User: What surface does the binder cover on this target, the S100-A13-like protein from Podarcis?
Target: MASKDVSEMKMAIDKIVSILLVHTAAEGKKETLTASQFKALVNKQLPNFMKDTGDLDEKMRSLGTDSDGELEFTSYWKLMTEISKKLKEGEVGNIK
Starting 85-residue minibinder: SLKKLIKKIRFYIRKILFLAPEVLEELENEDDEKELKKLLKDFVKLLLELKKIMKKIVKETGEGKEQYEQFSKAVDEFKKLVDRN

In silico complex, binder last:
């Protein structure tokens, strides 16, 4: 798949997710992740984030957990997209 | 019934939101093109189902037209990209 097409797909997915998150927030029912769900997603999808941190519970809290100890999906989505962006920038900067 | 449709909307939104990170990760790695195609197909299917339900709610209630049109446009753009590849 061409690099431009990957970028366009990521932007389209982000737009769709953003629309749905706005919708759920307007309905007063934000989607959240339990500590168990967060750890499972991080372990599967962000393996370097796990290596760089010693305490996932503390990292989850630093991202902004609610009164039930759950993380809003928007916070995880932003983390995921931010890490993806850093990896891409690192690839460009490592032209050697 | 309207209550049943609203319940289905929440079901599909949750399914889409929890699948989206997997699709995004697979797009970045591209190590398993077969897995990516499967994820994209599953993701598109969920998006189309939600679009259908939102359209029905707009028809039955007259409400949510702007949200439906915004979502529908975003889904159509994504589907074109998927079909192109």
């Amino acid at each position: 798949m061409a690099s431009k097409d990957v970028s366009e797909m990521k932007m389209a997915i982000d737009k769709i997710v953003s629309i749905l998150l706005v919708h759920t927030a307007a309905e007063g029912k934000k989607e959240t992740l339990t500590a168990s769900q967060f750890k499972a997603l991080v372990n599967k999808q962000l393996p370097n984030f796990m290596k760089d941190t010693g305490d996932l519970d503390e990292k989850m809290r630093s991202l902004g957990t609610d009164s039930d100890g759950e993380l809003e999906f928007t916070s995880y989505w932003k983390l995921m997209t931010e890490i993806s962006k850093k990896l891409k920038e690192g690839e460009v900067g490592n032209i050697k | 019934s309207l209550k049943k449709l609203i319940k289905k909307i929440r079901f599909y939104i949750r399914k889409i939101l929890f699948l989206a990170p997997e699709v995004l990760e697979e797009l970045e790695n591209e190590d398993d093109e077969k897995e990516l195609k499967k994820l994209l197909k599953d993701f598109v299917k969920l998006l189309l189902e939600l679009k259908k339900i939102m359209k029905k709610i707009v028809k039955e209630t007259g409400e949510g037209k702007e949200q439906y049109e915004q979502f529908s446009k975003a889904v159509d753009e994504f589907k074109k990209l998927v079909d192109r590849n």

Model: It covers a largely hydrophobic patch formed by the target's first helix, including M9, I13, I16 and L20, and by its F73, W77 and M80. Polar residues line the rim. All structures and outcomes here are computed, not measured in experiments.

User: Each round makes swaps in the reference, the best binder so far. Should A20V, L27K and Q70N go into affinity maturation?

Model: No, they are predicted to undermine binding severely. The original residues touch target W77, M9 and I19, respectively. The variant has no reliable pose, so crowding at binder position 20 or charge beside target M9 are only guesses.

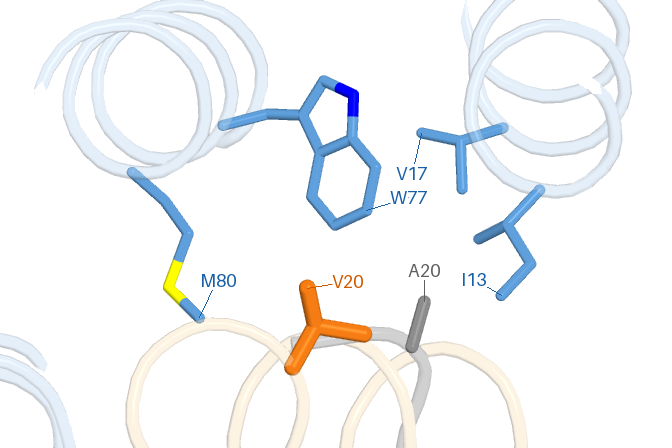
A20V overlaid on the earlier pose near target I13, V17, W77 and M80, with the old side chain gray, the new orange and target residues blue. In every panel, a dashed line is a polar contact in that particular model; the discussion ignores those that don't recur across predictions.

User: Could E30G and Q70E tighten the hold?

Model: No, the predicted hold stays similar, and the reference stands. The binder's loop residue E30 only grazes the target, and glutamate at 70 meets target I19 as glutamine does.

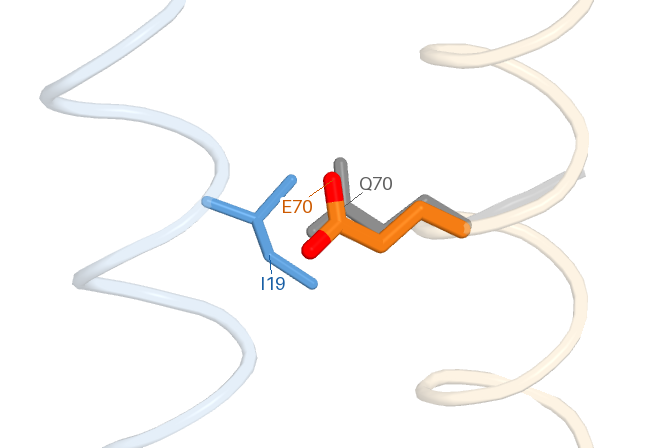
Q70E beside target I19.

User: Is the variant with I9R and F78M a poorer binder?

Model: No, it is predicted to bind better and becomes the reference. Binder I9 hardly reaches target H23, whereas arginine lies against it and forms a salt bridge with target E27. Methionine at 78 keeps target M9, A12 and I13 but loses I16. The new polar contact may help, though neither swap is tested alone.

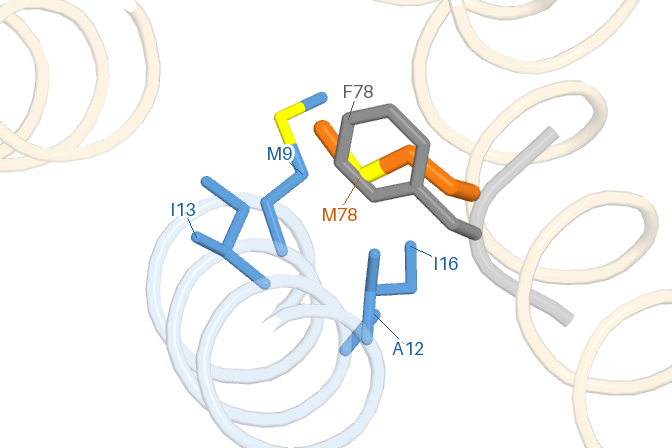
F78M among target M9, A12, I13 and I16.

User: Do R9E and P21G disrupt association?

Model: No, predicted association improves, and both carry forward. Glutamate hydrogen-bonds to target H23, despite sitting near the like-charged E27. Glycine gives up most of proline's contact with target F73, Y76, W77 and M80. Meanwhile, binder R14 gains hydrogen bonds to target T32 and Q37, and binder F18's backbone gains one to target Q45. Removing the ring may let the helix settle differently.

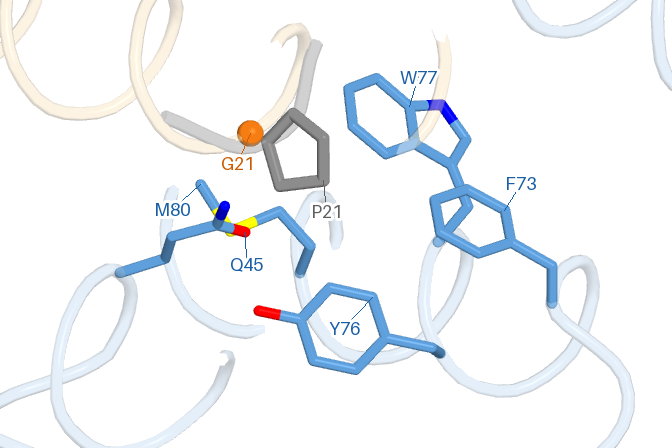
P21G near target Q45, F73, Y76, W77 and M80.

User: Claim: R14M, E25F and F71H make a better binder. Agree or disagree?

Model: Disagree; modelled binding is worse. Methionine cannot make arginine's hydrogen bonds or its salt bridge with target E31, and histidine largely withdraws from target I19 and L20. Those losses probably outweigh the new contact between binder F25 and target P47.

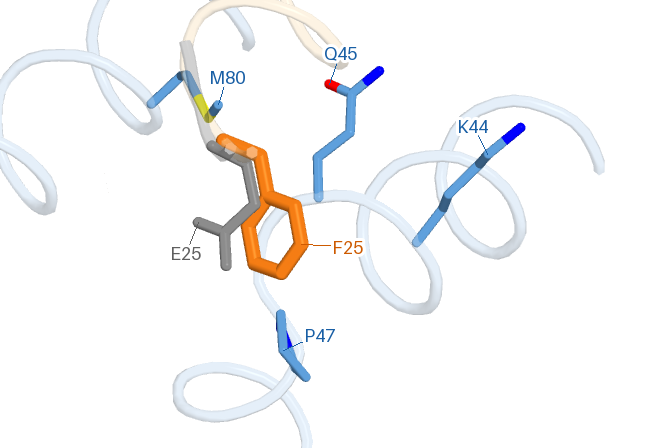
E25F near target K44, Q45, P47 and M80.

User: Should F18Y, V23N and L81F be kept?

Model: No, predicted binding suffers badly. Tyrosine trades target L33, L41 and F73 for Q37, asparagine leaves target I13, and phenylalanine at 81 keeps target M9. Adding polar groups at two hydrophobic contacts is a plausible cause.

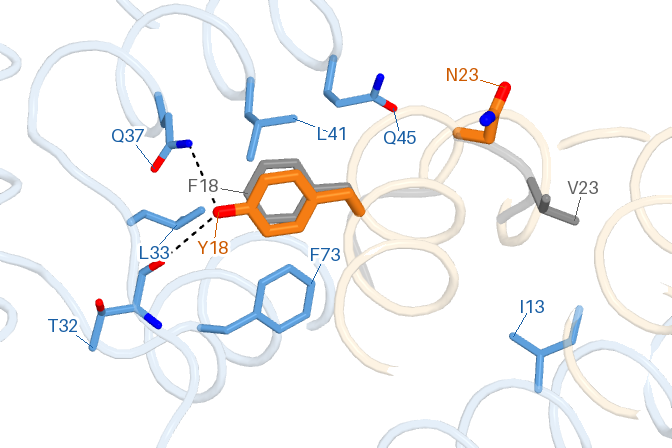
F18Y and V23N with target I13, T32, L33, Q37, L41, Q45 and F73.

User: Could E9R and E28S give a firmer grip?

Model: No, the computed grip is looser. Arginine regains target E27 but drops the hydrogen bond to H23. Serine replaces a salt bridge to target K10 with a hydrogen bond. Since arginine at 9 also appears in an improved design, it cannot simply be blamed.

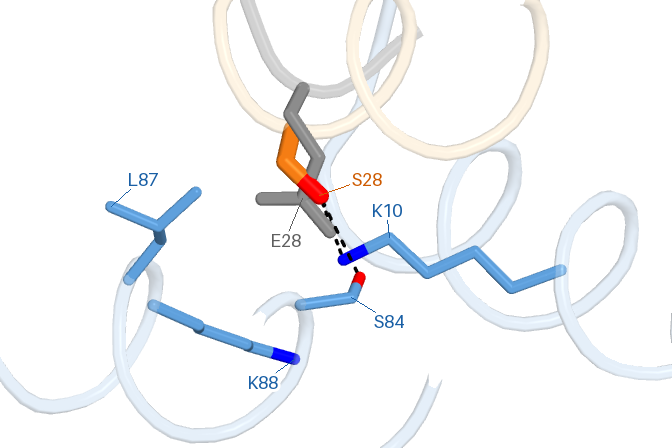
E28S near target K10, S84, L87 and K88.

User: Does the variant with R10Y and G21V bind more poorly?

Model: Yes, far more poorly, by prediction. Tyrosine loses the salt bridge to target E31. Valine fills the space against target F73, Y76, W77 and M80, yet the hydrogen bonds that arrive with glycine vanish. Bulk here may prop the helix out of position.

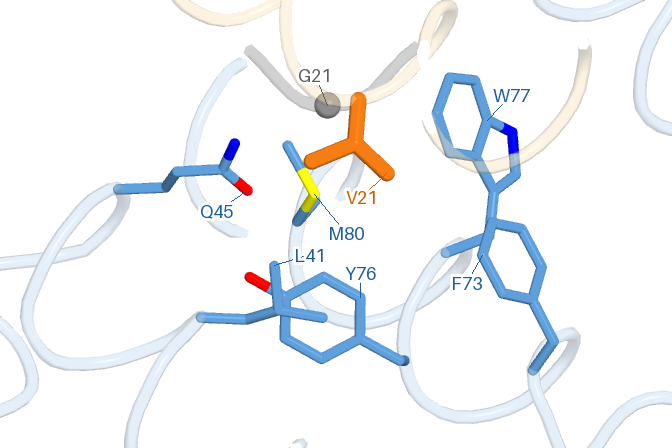
G21V among target L41, Q45, F73, Y76, W77 and M80.

User: Do L36I and R84A disrupt association?

Model: No, modelled association is about unchanged, so the reference stays. Either residue at 36 just brushes target M1. Alanine removes salt bridges to target D5 and E8, suggesting that these peripheral pairs contribute little.

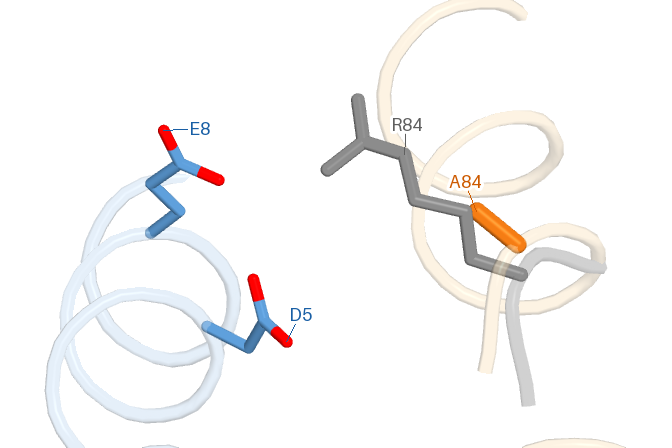
R84A near target D5 and E8.

User: Claim: L24Y, A74W and M78F improve the binder. Agree?

Model: Agree; it is predicted to bind better and is the new reference. Tyrosine keeps leucine's contacts with target K10, W77 and M80 and adds I13, T81 and S84. Tryptophan lies across target A12, K15 and I16, where alanine makes little contact. The restored phenylalanine covers target M9, A12 and I13. Broader aromatic coverage probably helps, even though binder R14 loses its hydrogen bonds to target T32 and Q37.

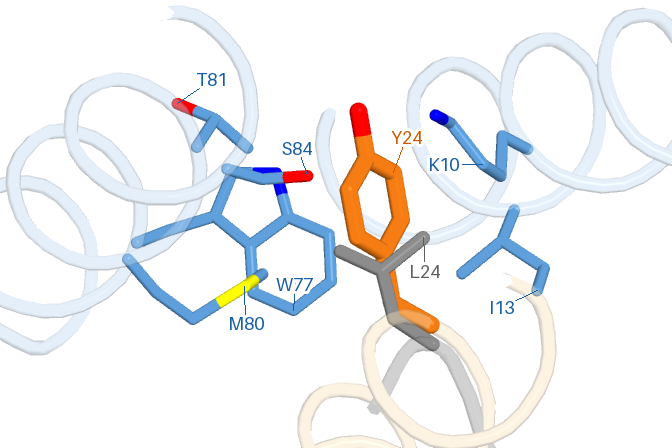
L24Y among target K10, I13, W77, M80, T81 and S84.

User: Should V23D and L50F go forward?

Model: No, they appear to undermine binding drastically in the model. Binder V23 and L50 rest against target I13 and L20. Burying a charge or crowding in a ring could be costly, but the variant yields no trustworthy pose to check.

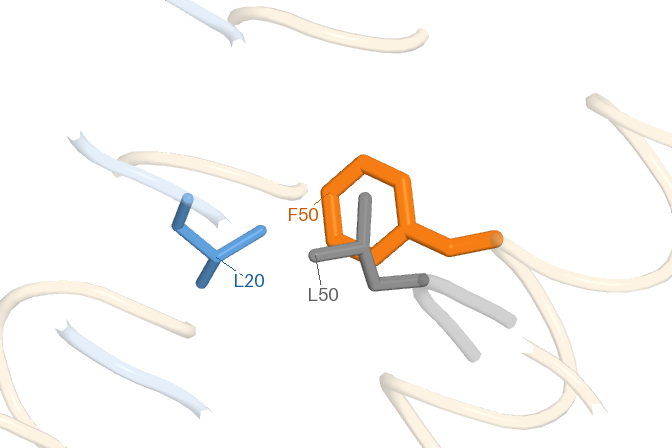
L50F overlaid on the earlier pose beside target L20.

User: Could R14N, E22D and Y24S tighten the hold?

Model: No, the expected hold is much looser. Serine abandons tyrosine's broad footprint, including target W77 and M80, and asparagine offers target E31 a hydrogen bond in place of a salt bridge. Aspartate retains the bridge to target K44, so the other swaps look likelier causes.

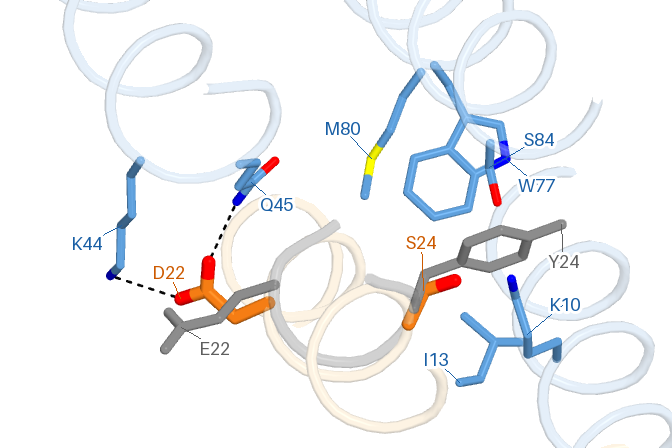
Y24S and E22D with target K10, I13, K44, Q45, W77, M80 and S84.

User: Is the variant with F18S and L47E a poorer binder?

Model: Yes, a far poorer one in the prediction. Serine loses phenylalanine's contacts with target L33, Q37 and L41, while glutamate scarcely meets leucine's partner, target I16. Both swaps strip away hydrophobic contact, which likely explains the drop.

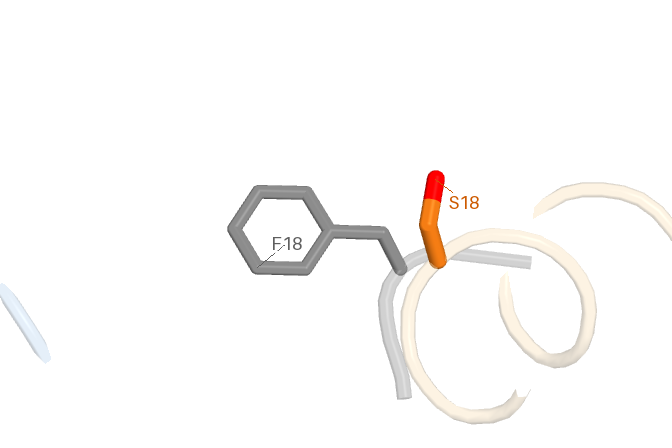
F18S, with the old binder overlaid on the new pose and no target residue close enough to draw.

User: Do G21A and E28Y disrupt association?

Model: Yes, predicted association weakens. Alanine touches target W77, but binder F18's backbone loses its bond to target Q45, as happens with valine at 21. Tyrosine lies along target K10, S84 and K88 without glutamate's salt bridge to K10. Either change could be responsible.

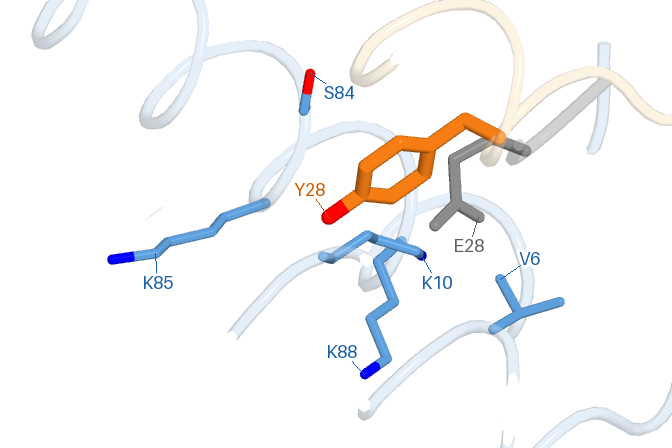
E28Y near target V6, K10, S84, K85 and K88.

User: Claim: L17R and A20D give a better binder. Agree?

Model: Disagree; computed binding is far worse. Arginine keeps target L21 and F73 but loses V17 and E31, and aspartate shifts from target W77 to V17. Both put charges against nonpolar surface, where shedding water is probably expensive.

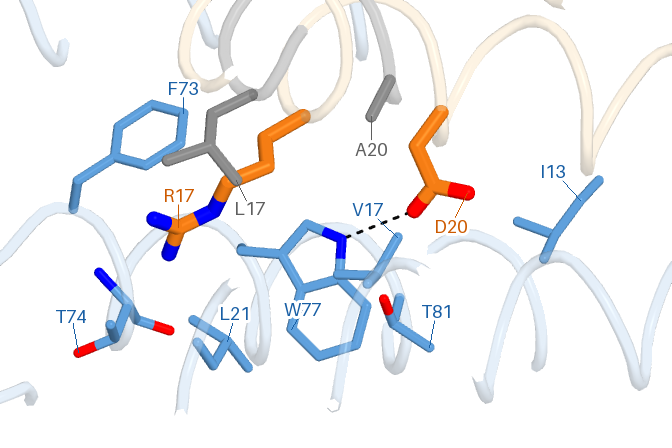
L17R and A20D with target I13, V17, L21, F73, T74, W77 and T81.

User: Should F18L and L40A be adopted?

Model: No, they are expected to weaken binding. Leucine at 18 keeps target L41 but not L33 or Q37, suggesting that hydrophobicity alone cannot replace the ring's reach. Binder position 40 makes only faint contact before and after.

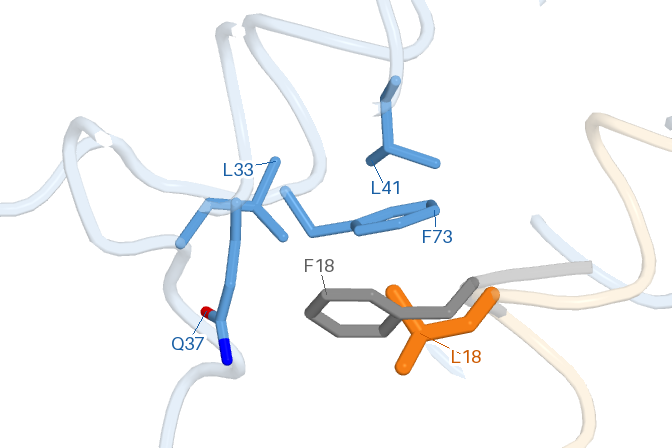
F18L near target L33, Q37, L41 and F73.

User: Could L19F and F78R strengthen the hold?

Model: No, the modelled hold loosens sharply. Binder position 19 goes from grazing target Q45 to no lasting contact. Arginine at 78 keeps target A12 but loses M9 and I13. That site accepts phenylalanine or methionine, so it seems to need a nonpolar occupant.

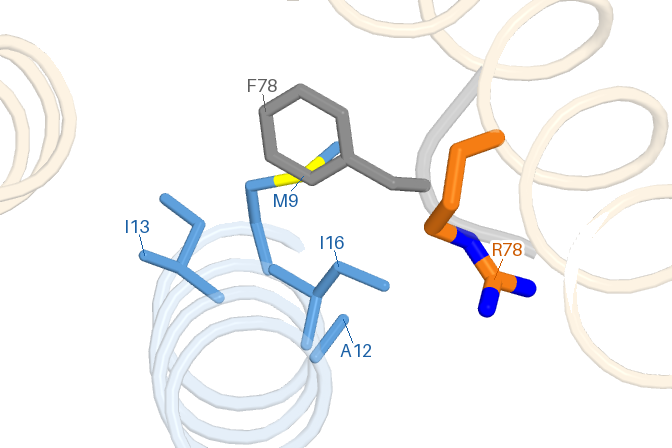
F78R among target M9, A12, I13 and I16.

User: Is the variant with L40P and L81Y a poorer binder?

Model: No, it is predicted to be equivalent, and the reference stays. Proline gives up only faint contacts with target M1 and M9, while tyrosine meets target D5, E8 and M9 just as leucine does.

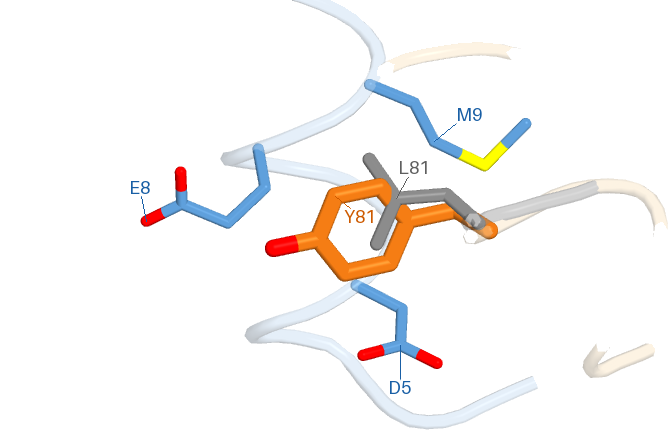
L81Y beside target D5, E8 and M9.

User: Which design is best overall, and what does this target want?

Model: The best comes from round ten and is predicted to bind far better than the start, with a confidently modelled interface. Its net swaps are I9E, P21G, L24Y and A74W.
Final sequence: SLKKLIKKERFYIRKILFLAGEVYEELENEDDEKELKKLLKDFVKLLLELKKIMKKIVKETGEGKEQYEQFSKWVDEFKKLVDRN

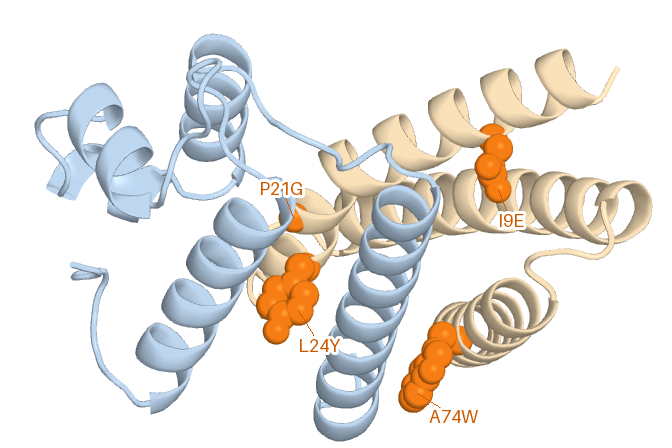
The final complex, with the target pale blue, the binder pale orange and side chains that differ from the start as orange spheres.

Because swaps come in groups, individual preferences remain inferences. The predictions favor aromatic binder residues in several places: F18 against target L33 and L41, Y24 across target W77 and M80, and W74 and F78 along the target's first helix, with methionine also workable at 78. They favor nonpolar residues at binder positions 17, 23, 47, 50 and 71, and small ones in the first helix, alanine at 20 and glycine at 21.

At the rim, they favor binder R14 paired with target E31, binder E28 with target K10, and a polar partner for target H23 or E27 at binder position 9. Binder positions 30, 36, 70 and 84 look tolerant. The changes to avoid are charges on the hydrophobic patch, added bulk at binder position 21, and shrinking the rings at 18 and 24.